The target is a nitroreductase family deazaflavin-dependent oxidoreductase from Actinomycetes.

Target sequence: MPLSDAITALGAKALRTRWVVRAPIHLYRNGFGFLFGSRMLMIEHIGRRTGQPRYVVLEVVDHPVPDQYVIVSGFGREAQWYRNIEAHPNVRVWIGTHRALSATATPMTDEDSAAALDHYIREHPAAWKNLRATIERATGAPVDTLPMVRLDVPAH

Starting binder sequence: SSSSFIEYIRLVFYVFTRLAQAYDDDDDEDNPEREEAAARLLEALAKGDKEKVQERAAELFRIALERMARR

Every structure and outcome here is a computed prediction, and none comes from an assay.

What happens when the binder takes E35Y in helix 2 and A57Y, R62Y and M68H in helix 3? E35 forms a salt bridge with target R18, A57 grazes T134, R62 rests on A138, and M68 lies against F75, E78 and A79.

Binding is predicted to weaken greatly. The candidate cannot be placed reliably on the target, so its contacts are unknown. A lost salt bridge and crowding by tyrosines are both possible causes.

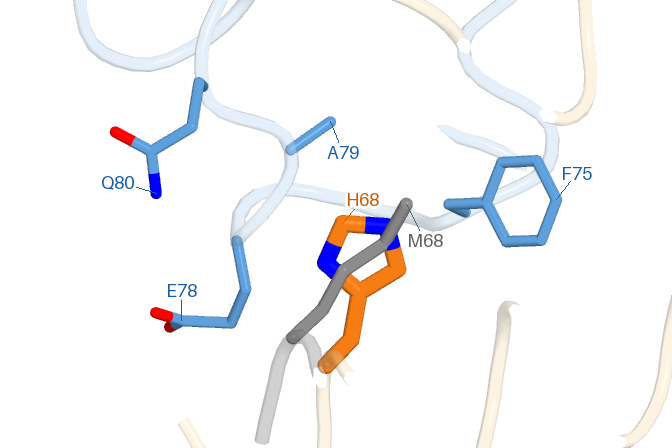
M68H is shown with target F75, E78, A79 and Q80, the old side chain in gray, the new one in orange and target residues in blue. The close-ups each come from a single predicted structure, whose polar contacts are dashed; the description keeps to bonds found in a majority of the models.

How does the starting design respond to D27G and A39E? Binder D27, in a loop, has no lasting target contact, while A39 in helix 2 brushes target K13 and T17.

The pair is predicted to weaken binding. E39 gains a salt bridge with target K13 and G27 stays out of contact, but binder Y14 loses its hydrogen bond to the target N130 backbone. Glycine may loosen the loop, though the contacts do not settle the cause.

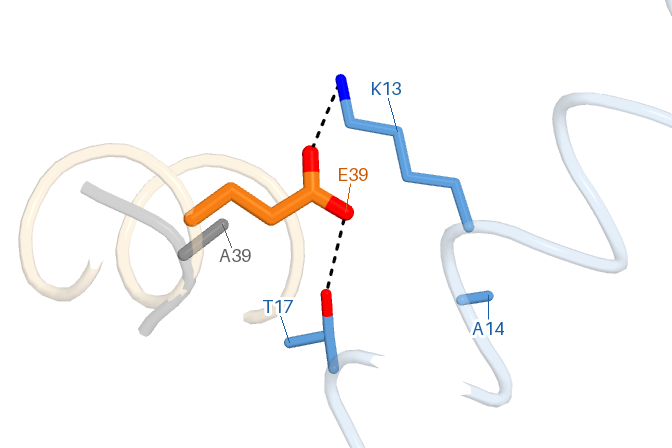
A39E is shown with target K13, A14 and T17.

What about D24Q and A58T? The binder's loop residue D24 hydrogen-bonds to target H45 and the W81 backbone and touches V56, while A58 in helix 3 sits against T134 and R137.

This candidate is predicted to weaken binding. Q24 keeps only the V56 contact, and T58 meets target R137 and A138. Losing the loop's hydrogen bonds is a plausible cost, although the bulkier threonine may contribute.

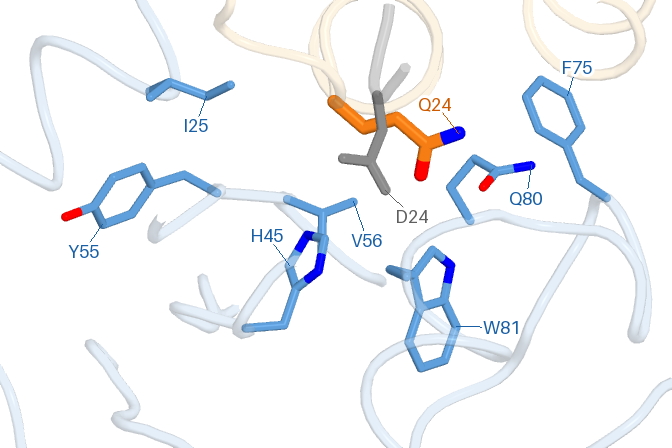
D24Q is shown with target residues including H45, V56 and W81.

Suppose the binder takes R10E in helix 1 and K50E in helix 3, where neither original residue has a steady target partner. What follows?

These charge reversals are predicted to strengthen binding, and the candidate becomes the running best. E10 forms a salt bridge with target R39, and E50 with K129. Swapping positive for negative charge near basic target residues probably outweighs the hydrogen bonds lost at binder D24 and Q54.

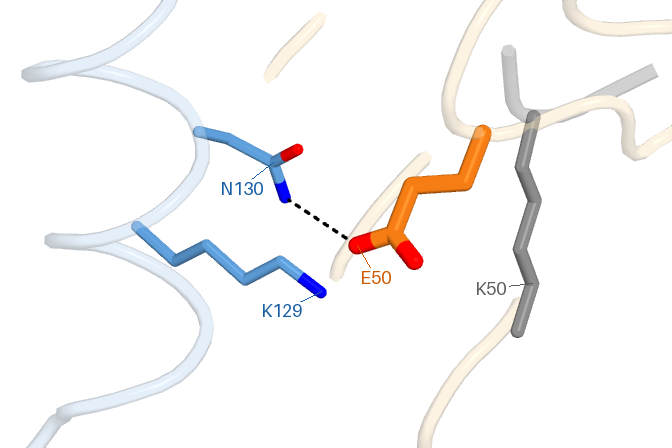
K50E is shown with target K129 and N130.

How do E35K and A39F fare in the binder's helix 2? E35 is paired with target R18, and A39 lightly meets K13 and T17.

A large weakening of binding is predicted. K35 only skims target R18, F39 lies against R16, and binder D26 loses its salt bridge with R54. Lysine replaces an attraction with a like charge, a likely penalty that cannot be separated from the added bulk at 39.

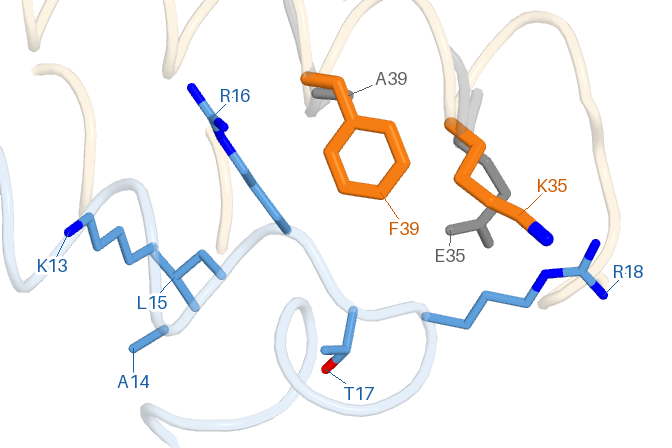
E35K and A39F are shown with target K13 through R18.

What is the effect of Y14H in helix 1 with A64W in helix 3? Binder Y14 touches target N130 and L131 and hydrogen-bonds to T134 and the N130 backbone, while A64 touches F75.

Together they are predicted to strengthen binding, and both join the running best. H14 preserves the tyrosine's contacts, and W64 covers target F75, E78 and A79. The broad indole ring plausibly buries surface that alanine leaves open, though neither change is tried alone.

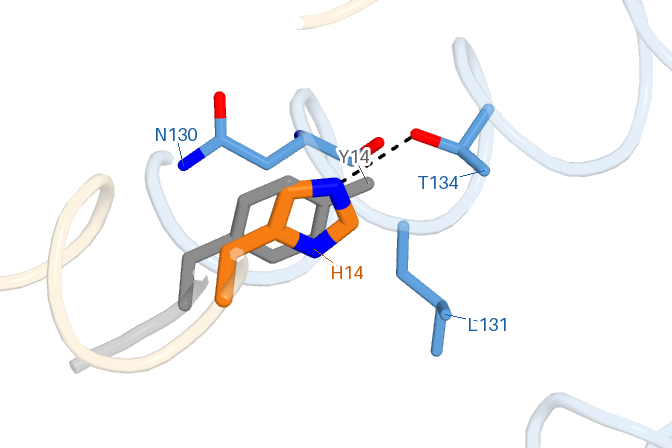
Y14H is shown with target N130, L131 and T134.

Where do L19N and A57G lead? Binder L19 in helix 1 lies against target V21, and A57 in helix 3 against T134.

They are predicted to weaken binding sharply. N19 still meets target V21, G57 hardly reaches T134, and binder H14 loses its bond to the N130 backbone. A polar amide is probably a poor substitute for leucine against valine, and both new residues tend to favor helices less.

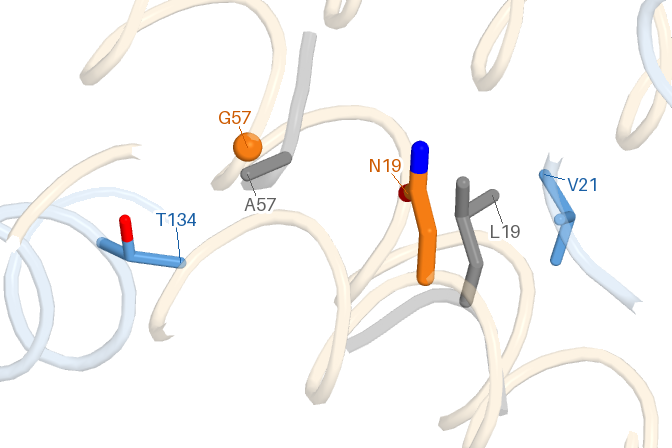
L19N and A57G are shown with target V21 and T134.

What comes of D24S in the binder's loop and E50D in helix 3? D24 now forms a salt bridge with target R54 alongside its H45, V56 and W81 contacts, and E50 pairs with K129.

The model predicts much weaker binding and finds no dependable binding arrangement. Serine removes the charge facing target R54, and the shorter aspartate might fall short of K129, but both explanations are conjecture.

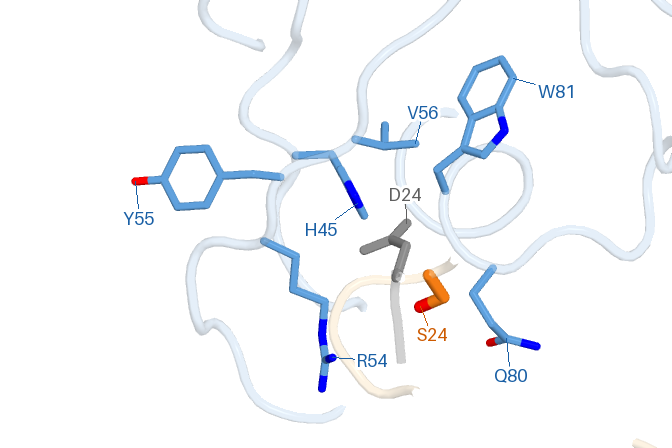
D24S is shown with target residues including H45, R54, V56 and W81.

What do T17V and D24E do? Binder T17 in helix 1 touches target M40, V57, L58 and E59, while loop residue D24 engages H45, R54, V56 and W81.

Predicted binding is about unchanged, and the running best stays. V17, similar in shape to threonine, retains target M40 and L58. E24 moves to A79 and Q80, hydrogen-bonding to the Q80 backbone, so new contacts may compensate for those given up.

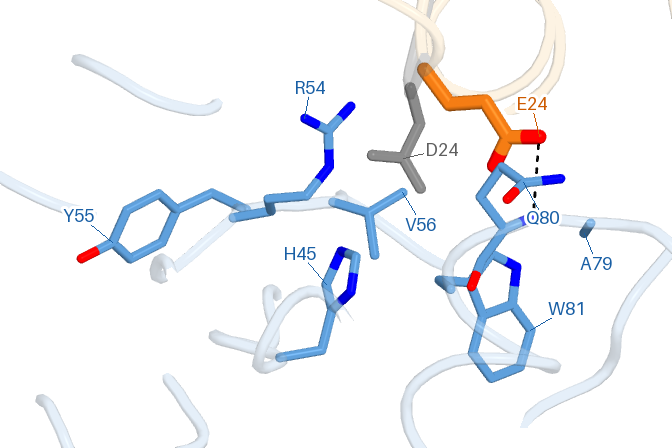
D24E is shown with target residues including H45, R54, A79 and Q80.

How does the binder respond to E10I and A20W in helix 1, D24F in the loop and A58L in helix 3? E10 pairs with target R39, touches A126 and lies near the like-charged E59. A20 grazes V21, V56 and V57, D24 has its polar links to H45, R54 and W81, and A58 meets R137 and A138.

The set is predicted to weaken binding severely, and no trustworthy complex emerges. Removing two salt-bridging acids while enlarging two alanines could both cost attraction and cause crowding.

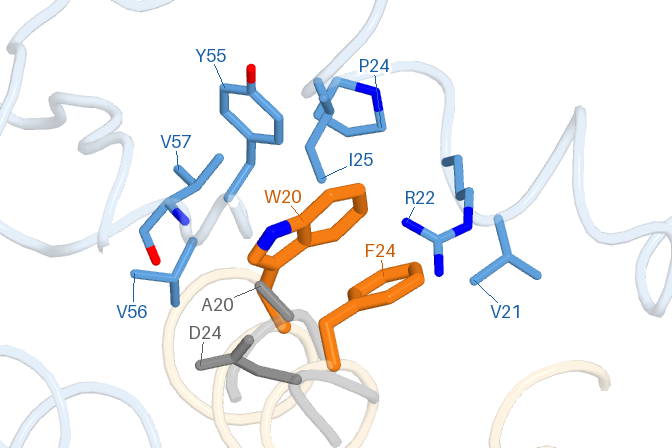
D24F and A20W are shown with target residues including V21, V56 and V57.

And T17F with E55G? Binder T17 in helix 1 faces target M40 and V57 through E59, while E55 in helix 3 just reaches R137.

Predicted binding hardly moves, so neither change is kept. F17 contacts target M40, L58 and E59, and G55 remains marginal to R137. Position 17 seems to accept a ring without evident benefit.

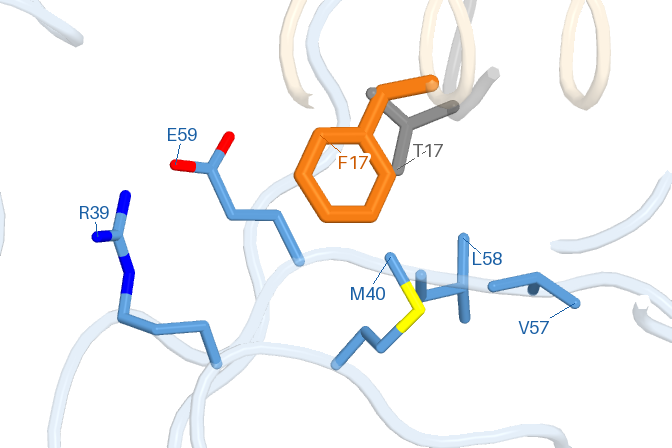
T17F is shown with target R39, M40, V57, L58 and E59.

What follows from E10I in helix 1 and E51N in helix 3? In the running best, these binder glutamates form salt bridges with target R39 and R137, respectively.

This pair is predicted to weaken binding substantially. I10 only brushes target A127, N51 only brushes R137, and binder H14 loses its L131 contact and its bond to the N130 backbone. The loss of both charge pairs is the likely reason.

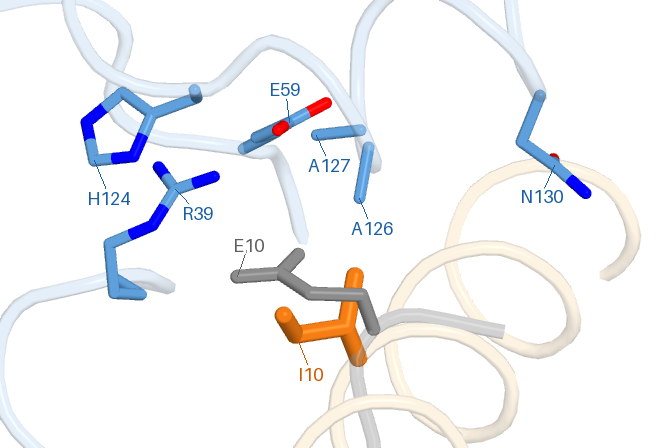
E10I is shown with target residues including R39, E59, A126 and A127.

How do E10Q, F13L and L19G in helix 1 fare with E36K in helix 2? Binder E10 pairs with target R39, F13 lies against F36, R39 and M40, L19 meets V21, and E36 pairs with K13.

Binding is predicted to weaken drastically, and the binder's placement is too uncertain to read contacts. The changes remove one acid, reverse the charge of another and shrink two hydrophobic side chains, any of which could matter.

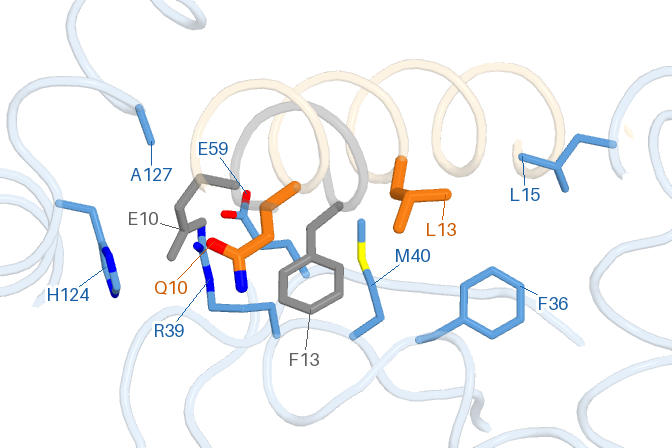
E10Q and F13L are shown with target residues including F36, R39, M40 and E59.

What happens with Y23A in helix 1 and E35D in helix 2? Binder Y23 rests on target V21, while E35 touches A14 and forms its salt bridge with R18.

The candidate is predicted to weaken binding. A23 still meets target V21, but D35 only skims A14, T17 and R18. Aspartate appears too short to hold the salt bridge, and losing the tyrosine ring may add to the cost.

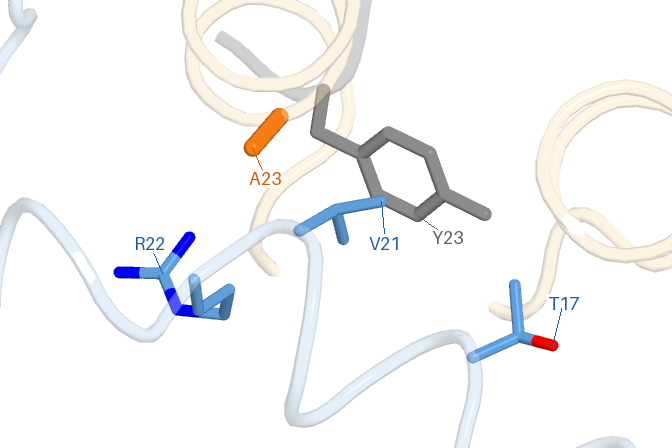
Y23A is shown with target T17, V21 and R22.

What about F13R and R18F in helix 1, A39E in helix 2 and M68R in helix 3? Binder F13 lies against target F36, R39 and M40, and R18 grazes G74, F75, L131 and T134. A39 touches K13, and M68 brushes E78 and Q80.

The combination is predicted to strengthen binding, and it becomes the running best. F18 settles against target F75, L131 and T134, a largely nonpolar patch that should suit a ring. E39 and R68 form salt bridges with K13 and E78, though R68 also nears the positive R83. R13 meets M40, E59 and the like-charged R39. No one change can take the credit, and A39E also appears in an earlier candidate with weaker predicted binding.

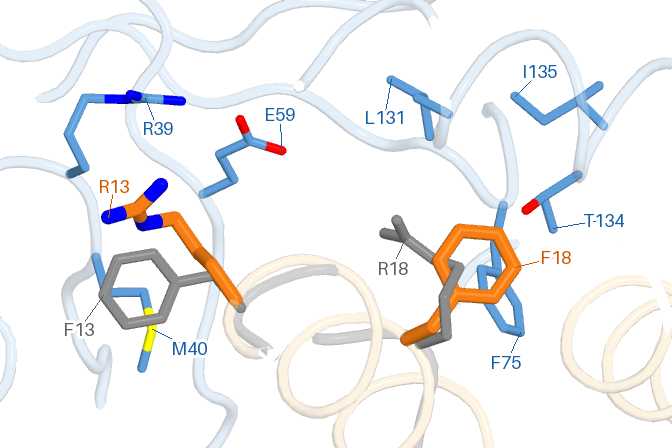
F13R and R18F are shown with target R39, M40, E59, F75, L131, T134 and I135.

What results from T17V in helix 1 with A57G in helix 3? Binder T17 contacts target M40, V57, L58 and E59, and A57 touches T134.

Binding is predicted to stay much the same, and the running best stands. V17 keeps all those partners except V57, while G57 has only faint contact with T134. Tolerance of glycine here suggests that L19N drives the earlier predicted loss, although the surrounding sequence differs.

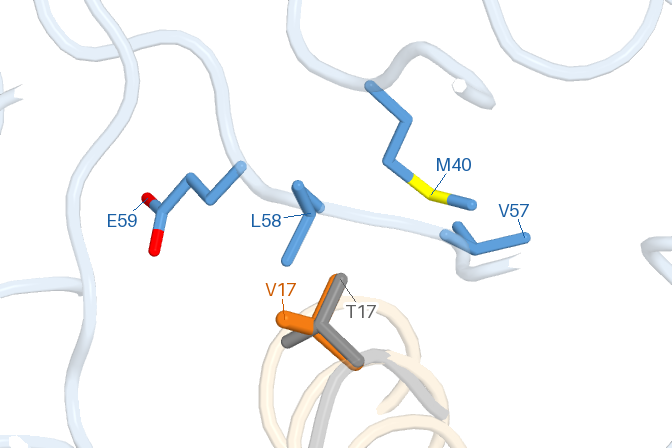
T17V is shown with target M40, V57, L58 and E59.

The best design overall carries R10E, F13R, Y14H, R18F, A39E, K50E, A64W and M68R. It is predicted to bind far more strongly than the starting design, with a confidently modelled interface.

Final binder sequence: SSSSFIEYIELVRHVFTFLAQAYDDDDDEDNPEREEAAERLLEALAKGDEEKVQERAAELFRIWLERRARR

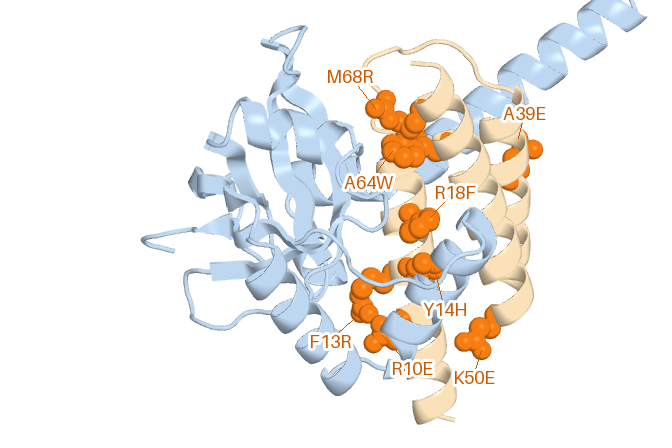
The whole final complex is shown with the target in pale blue, the binder in pale orange and side chains that differ from the start as orange spheres.

The predictions favor acidic binder residues facing the target's basic ones: E10 with R39, D24 with R54, D26 with R48 and R54, E35 with R18, E39 with K13, and E50 with K129. Glutamate also appears acceptable at 24, and binder R68 complements target E78. They favor aromatic binder residues F18, F61 and W64 around target F75, H14 hydrogen-bonding to target T134, and nonpolar F16 and L19 against target V20 and V21. Position 17 tolerates threonine, valine or phenylalanine.

Because changes come in groups, the cautions are inferences. The predictions disfavor removing the acid at binder position 10 or 24, shortening or replacing E35, giving up L19 for asparagine or glycine, and enlarging the alanines at 20 and 58.